# Mutations in a minibinder against a DUF488 domain-containing protein

The binder covered a largely helical surface of its target, a DUF488 domain-containing protein from candidate phyla bacteria. On this surface, nonpolar side chains lay among numerous arginines and lysines, with loops at the edges. All structures and binding effects described here were computed, and none was measured.

Target sequence: MPATSRRRPEVSATDRVRTKRISEPAAPDDGTRVLVMRLWPRGARKSVADQWLKGLGTPVELIRQWKAGRIPWVTFASAYRKHLRSVEARADVQTLVELARHERVTLLCTCPEEARCHRGILKLVLLGALRKA

Starting binder sequence: DSSSQERMMRFVEMMMNLSDDQMDKLFERIEETPNGDGLLEVMMEYYQYYTSGGGEEYEFSEEEERLMEELMAIIRAVA

Backbone model:
């Protein structure tokens, strides 16, 4: 750590993980672009993402409950965090963590806002895993 | 306004240093709060701002300031 920058850790490790909507323009420095949806979005060209890790997509039943207004956002977020620990998601989480150790990754989905989307929760989990490495 | 920015940055730095168990407790405490959705939305919005490199200074509403104070109390209890 340089002596001139001791106030707080810079977010260099956090810059390793980004999120975007698939409708946002790709940037040269996006690194590996990873689609984290259960289903491939209709009309999206295959070139939109470098990898598709569908186990990181929200389980279908959780999507239905959320879109129907049956559960609050915080309950959705907690359930999605539990999903990331499940057998269904485990291999894809491992793949994503290993990618992010070596290169920048950009997590893609269709939701309008990172702050109310599973991709934001996934970013939180991923950055936590990278800190512990 | 600059003190609000400092509190947001401190919260996110604390959040990023939590163990998995402490993070679980944070989410649990937020879910138990009457306005858990509002708290989580502000938390994730600040996390997104901080982890995306910021840019322009963040504009805090009075509601966001109040929610951030509540979040600070919760995270101090679990950290």
């Amino acid at each position: 750590m340089p002596a001139t920058s001791r106030r707080r850790p810079e977010v260099s490790a956090t810059d390793r993980v980004r999120t975007k909507r698939i409708s946002e323009p790709a940037a040269p420095d996006d690194g590996t672009r990873v689609l984290v949806m259960r289903l491939w979005p209709r009309g999206a060209r295959k070139s939109v993402a470098d990898q598709w890790l569908k186990g990181l997509g929200t389980p279908v039943e959780l999507i239905r409950q959320w879109k129907a207004g049956r559960i609050p956002w915080v309950t959705f977020a907690s359930a999605y965090r539990k999903h990331l620990r499940s057998v269904e998601a485990r291999a894809d989480v491992q793949t994503l963590v290993e990618l992010a150790r070596h290169e920048r990754v950009t997590l893609l989905c269709t939701c309008p806002e990172e702050a109310r989307c599973h991709r934001g929760i996934l970013k939180l989990v991923l950055l936590g895993a990278l800190r512990k490495a | 306004d600059s003190s609000s920015q400092e509190r947001m940055m401190r919260f996110v730095e604390m959040m990023m240093n939590l163990s998995d168990d402490q993070m679980d407790k944070l989410f649990e405490r937020i879910e138990e709060t009457p306005n858990g959705d509002g708290l989580l939305e502000v938390m994730m919005e600040y996390y997104q701002y901080y982890t995306s490199g910021g840019g322009e200074e963040y504009e805090f509403s009075e509601e966001e300031e109040r929610l951030m104070e509540e979040l600070m109390a919760i995270i101090r209890a679990v950290a």

The 79-residue binder met the target through its first three helices. Helix 1 lay near target T14 and R131, helix 2 ran along the stretch from V74 to R85, and helix 3 reached from P72 and W73 to K123, L124 and L127. Each variant was made from the best design so far, initially the starting sequence.

## F27->R

Computed against the starting design, F27->R was strongly negative for binding. In helix 2, binder F27 had rested against target A77, R81, I121 and L124. The variant yielded no reliable pose, so its contacts could not be assessed. Arginine probably suited the site poorly because it brought a positive charge into a mostly nonpolar patch beside target R81.

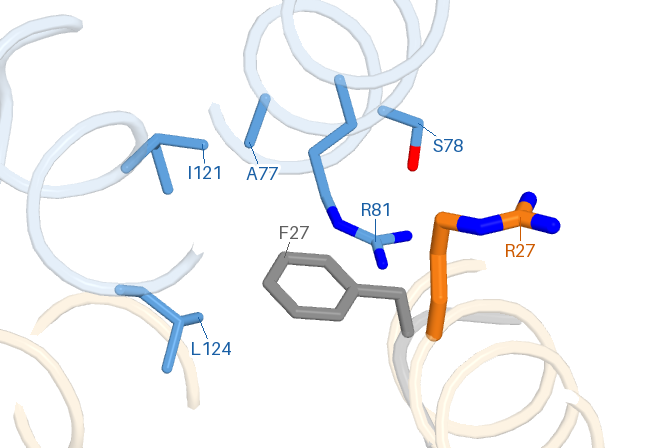
F27->R overlaid on the earlier pose near target A77, S78, R81, I121 and L124, with the old side chain gray, the new one orange and target residues blue. Throughout, dashed lines are the polar contacts of just the one model drawn; a bond that most other predictions lack is treated as absent in the text.

## D37->E

D37->E reduced predicted target engagement relative to the starting design. Binder D37, in helix 3, touched target P72 and W73 and hydrogen-bonded to the backbone of W73 and V74, where a target helix begins. Glutamate kept these interactions and also touched V74, so the contacts did not explain the decline. A carboxylate suits the exposed backbone amides at the start of a helix, and the shorter aspartate may have reached them with less strain.

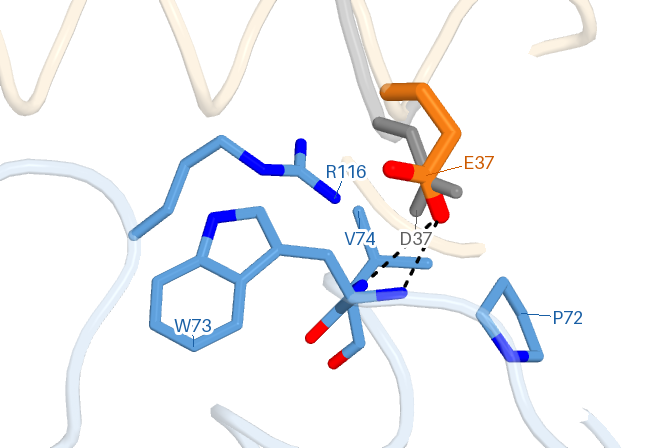
D37->E beside target P72, W73, V74 and R116.

## M44->N + Q48->N

Versus the starting design, the M44->N + Q48->N variant was predicted to be a much weaker binder. In helix 3, binder M44 had fitted among target A115, G120, I121 and L124, while Q48 had touched E114. The variant could not be placed on the target with confidence. A short polar amide at the nonpolar site of M44 was a plausible cause, although the two mutations were not separated.

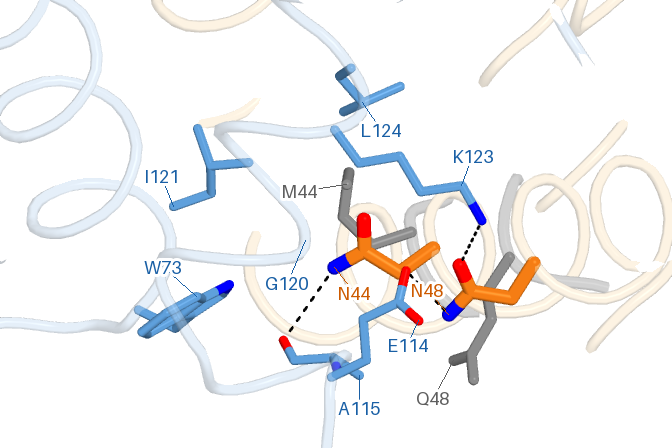
M44->N + Q48->N among target W73, E114, A115, G120, I121, K123 and L124.

## M9->R + L18->D

The computed outcome of M9->R + L18->D was negative for binding compared with the starting design. Binder position 9, in helix 1, had no persistent target contact with either side chain. In the following loop, L18 had only grazed target K132, whereas D18 formed a backbone hydrogen bond with it. Binder M16 gained contact with L127 but lost its backbone hydrogen bond to R131, and binder F27 lost contact with I121. These mixed changes did not single out either mutation.

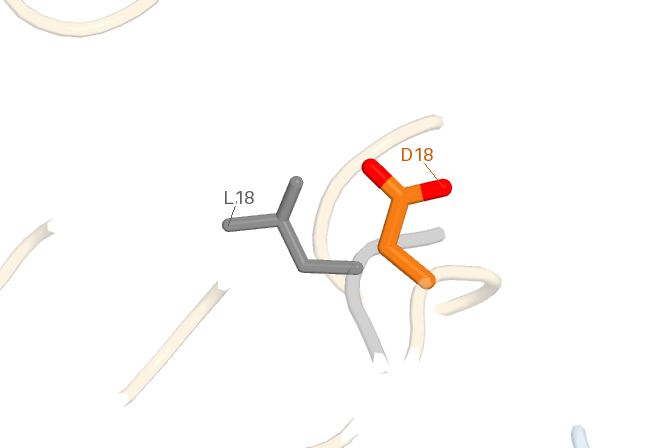
L18->D with the earlier binder overlaid on the new pose, where no target residue was near enough to draw.

## M23->V + D37->Y

With M23->V + D37->Y, modelled engagement fell far below that of the starting design. In helix 2, binder M23 had spanned target R81 and L124, but the shorter valine reached only R81. Y37 lay against W73 and hydrogen-bonded to R116, giving up the bonds to the W73 and V74 backbone. Binder F27 also lost L124. New hydrogen bonds from binder D20 to R81 and Q48 to A115 apparently did not compensate, and either mutation could have contributed to the loss.

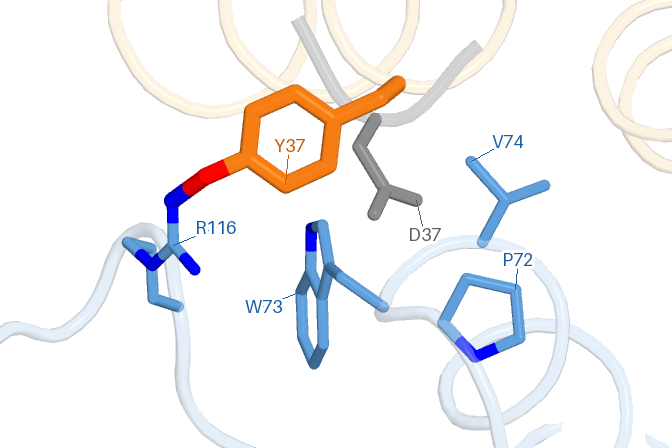
D37->Y near target P72, W73, V74 and R116.

## M9->D + D37->F

Against the starting design, M9->D + D37->F gave a far weaker predicted binder. Binder position 9 again made no lasting contact. F37 touched only target W73, and its ring could not replace the hydrogen bonds of aspartate. The pose shifted, bringing binder M16 against L127 and F27 against S78. Both aromatic replacements of D37 had thus removed the bonds to the target backbone, a likely liability, though each came with a second mutation.

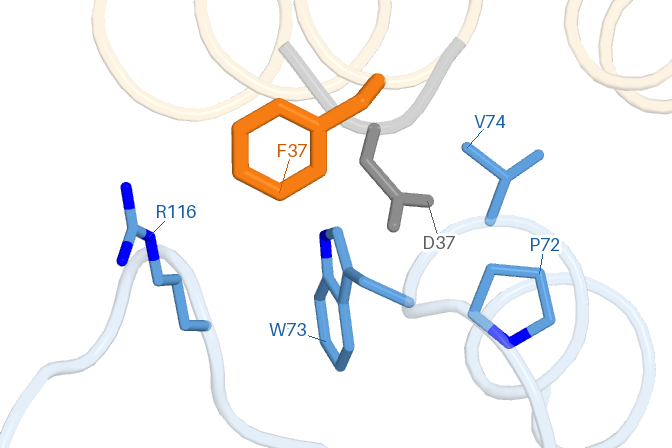
D37->F alongside target P72, W73, V74 and R116.

## E13->S + D24->Y

E13->S + D24->Y was computed to be strongly unfavorable for binding relative to the starting design. Binder E13, in helix 1, had lacked a stable target contact, whereas D24, in helix 2, had formed salt bridges with target R81 and R85. No dependable pose emerged for the variant. Removing the acid that paired with these arginines was the likelier explanation, but an effect of S13 could not be excluded.

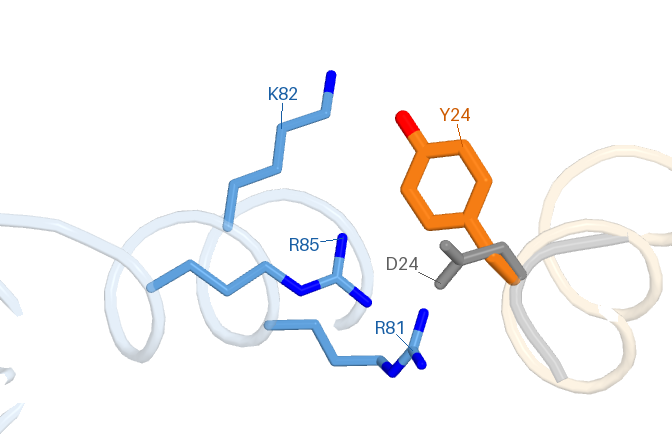
D24->Y overlaid on the earlier pose near target R81, K82 and R85.

## E13->D + T51->I

Predicted engagement was sharply reduced by E13->D + T51->I compared with the starting design. Binder D13 only brushed target R131. In helix 3, I51 kept the contacts of threonine with T14, K123 and L127 but had no hydroxyl to hydrogen-bond with K123. Binder M23 lost L124, and F27 lost I121 and L124 while gaining S78. The missing bond and looser packing may both have mattered, and neither mutation was tested alone.

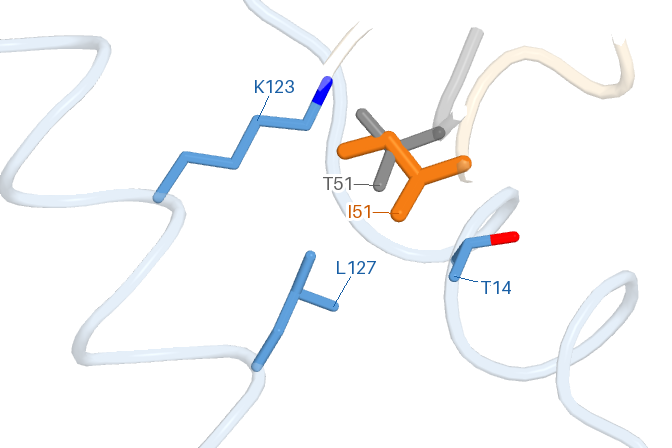
T51->I against target T14, K123 and L127.

## M44->I

Versus the starting design, the M44->I variant was expected to bind much more weakly. Of the target residues around binder M44, isoleucine retained I121 and lost A115, G120 and L124. Binder F27 also lost L124, while Q48 gained a hydrogen bond to T19. Together with the asparagine variant, this suggested that the site needed the long, flexible reach of methionine, and that hydrophobicity alone was insufficient.

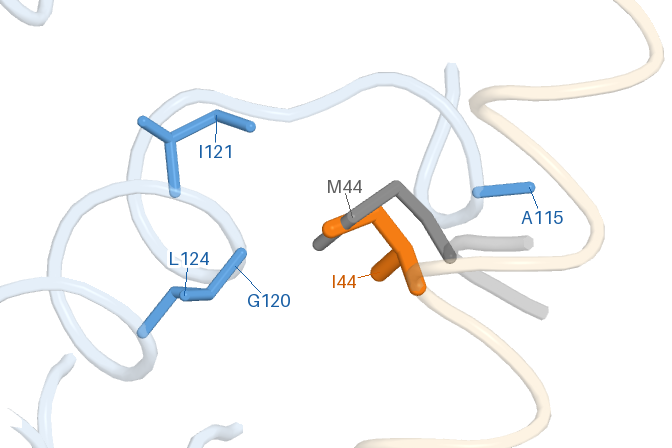
M44->I among target A115, G120, I121 and L124.

## Y47->F

Computed against the starting design, Y47->F was positive for binding. In helix 3, both rings lay against target K123, L124 and L127. The only contact change was the loss of the backbone hydrogen bond between binder M16 and target R131, which did not explain the gain. The tyrosine hydroxyl had no evident partner on the target, so removing it may have lowered the cost of burying the ring. This variant became the best design so far.

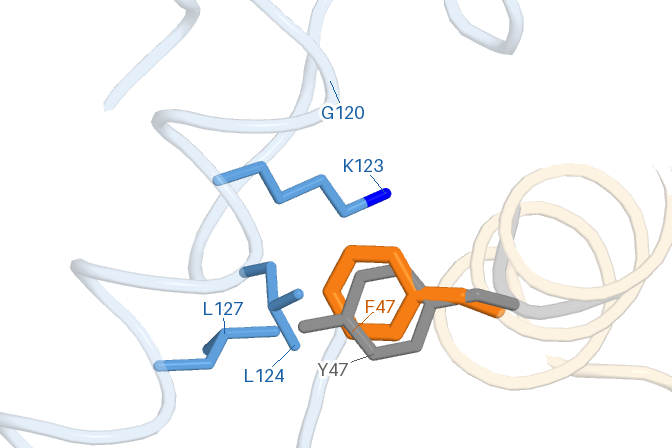
Y47->F beside target G120, K123, L124 and L127.

## R66->E

The predicted effect of R66->E left engagement comparable to that of the best design so far. Binder position 66, in helix 4, made no sustained target contact before or after the charge reversal, consistent with its having little influence. The mutation was not kept.

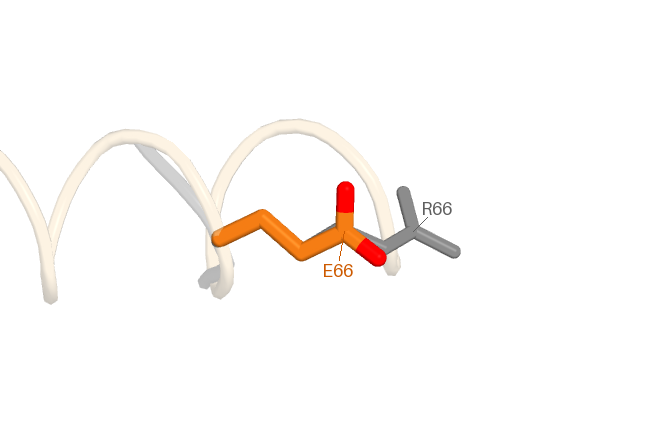
R66->E, with no target residue close enough to draw.

## E41->T + L71->V

Versus the best design so far, E41->T + L71->V was predicted to give the stronger binder. In helix 3, binder E41 had formed a salt bridge with target R116 but also sat close to the like-charged E113. Neutral T41 still touched R116 and hydrogen-bonded to it, presumably without that repulsion. Position 71, in helix 4, had no regular target contact with either residue, though an indirect contribution remained possible.

In helix 1, binder Q5, V12 and E13 gained contacts with target P9, V11 and R131, respectively. The salt bridge from binder D20 to K132 disappeared, as did the packing of F27 with L124 and of T51 with K123. Both mutations were carried forward with F47.

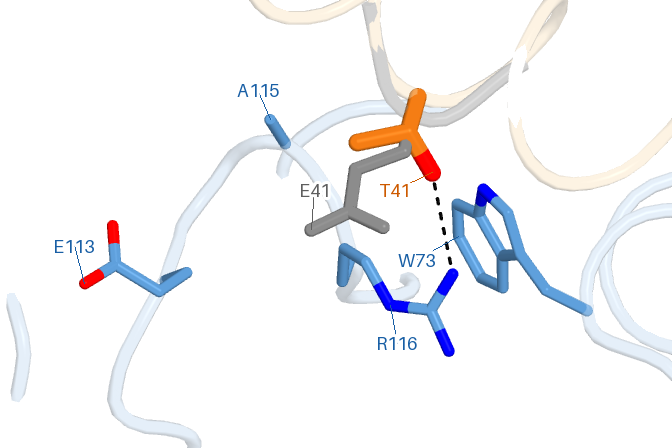
E41->T near target W73, E113, A115 and R116.

## Q48->L

In the computed comparison with the best design so far, Q48->L was flat for binding. Binder Q48 had touched only target E114, whereas leucine also reached A115, G120 and K123. Meanwhile, binder Q5 lost P9, and binder M9 and V12 lost V11. The broader local packing may have been offset by these helix 1 losses, and glutamine was retained.

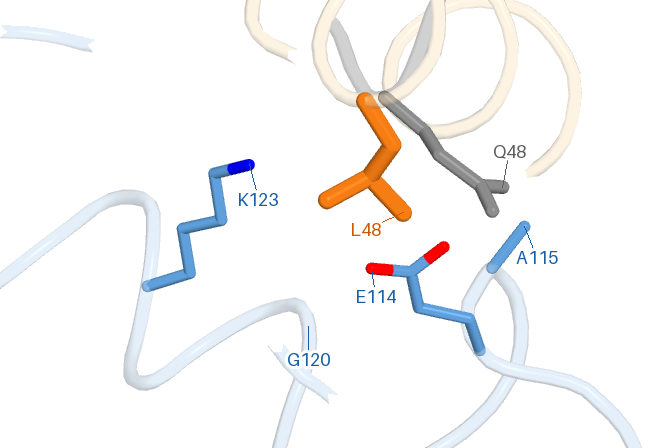
Q48->L against target E114, A115, G120 and K123.

## N17->D

N17->D left modelled engagement about equal to that of the best design so far. In helix 1, binder position 17 exchanged a hydrogen bond to target R131 for a salt bridge, while binder E13 lost its own salt bridge to that arginine. R131 thus appeared simply to have changed partners. Binder M16 gained a backbone hydrogen bond to K132, F27 gained S78, and Y49 lost P9. The mutation was not adopted.

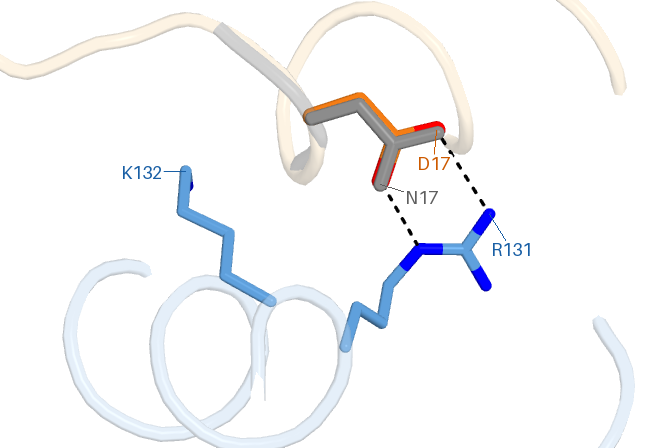
N17->D beside target R131 and K132.

## Q48->L + E59->D

The Q48->L + E59->D variant was predicted to bind about as well as the best design so far. Binder L48 again touched target E114, A115, G120 and K123, while loop position 59 had no consistent contact with either acid. Helix 1 again loosened, with binder Q5, V12 and E13 losing their packing with P9, V11 and R131. The result matched that of Q48->L alone, and neither mutation was kept.

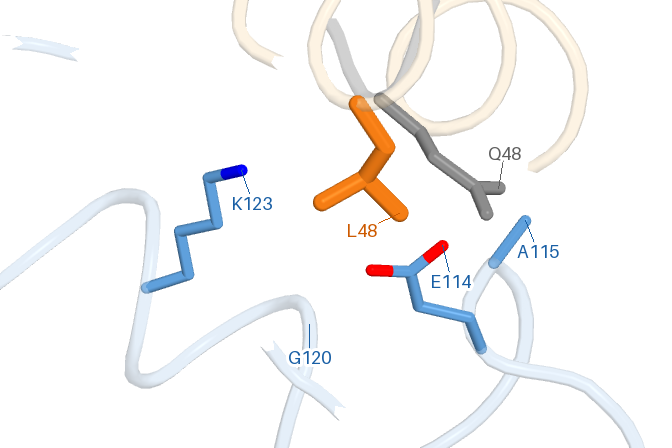
Q48->L, from the double variant, among target E114, A115, G120 and K123.

## M23->S + G53->I

The computed outcome of M23->S + G53->I was neutral for binding relative to the best design so far. Binder S23 lost target L124 and only skimmed R81. In the loop after helix 3, G53 had formed a backbone hydrogen bond with target E10, whereas isoleucine lay against E10 and D15. Binder T51 gained a backbone hydrogen bond to T14. Gains here may have balanced losses at position 23, or both effects may have been small. The pair was not retained.

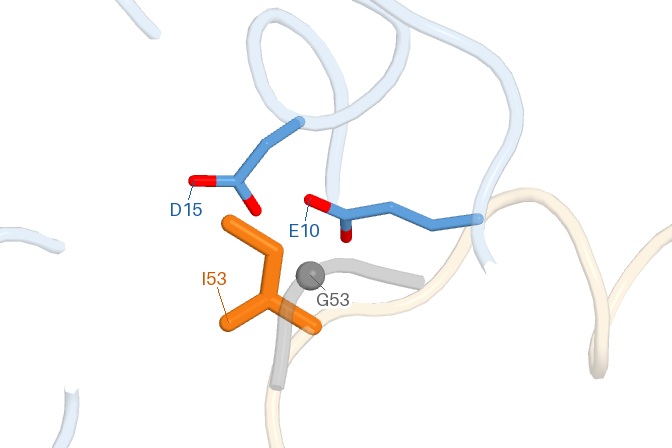
G53->I near target E10 and D15.

## The final design

The best design overall carried Y47->F + E41->T + L71->V. It was predicted to bind better than the starting design, and its interface was modelled with confidence.

Final binder sequence: DSSSQERMMRFVEMMMNLSDDQMDKLFERIEETPNGDGLLTVMMEYFQYYTSGGGEEYEFSEEEERLMEEVMAIIRAVA

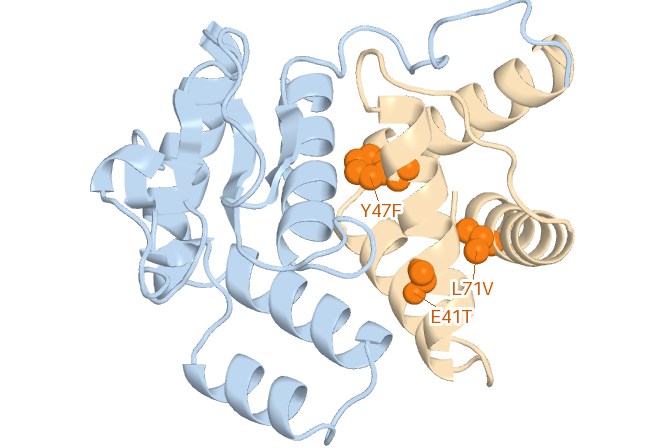
The final complex, with the target pale blue, the binder pale orange and the side chains that differ from the start shown as orange spheres.

## What the predictions favored

The predictions favored a nonpolar center facing target I121, L124 and L127, built from an aromatic ring at binder position 27, a long, flexible methionine at 44 and phenylalanine in preference to tyrosine at 47. Around it, they favored a short aspartate at 37 for the backbone of target W73 and V74. Less directly, because the evidence came from paired mutations, they supported an acid at 24 for R81 and R85, a hydroxyl at 51 for K123, and neutral threonine at 41 between R116 and E113.

The clearest changes to avoid were arginine at 27, isoleucine at 44 and glutamate at 37. Asparagine at 44 and aromatic rings at 37 were also suspect. Leucine at 48, aspartate at 17 and changes at the non-contacting positions 59 and 66 were tolerated without predicted benefit, so added contacts or charge pairs did not by themselves make a better design.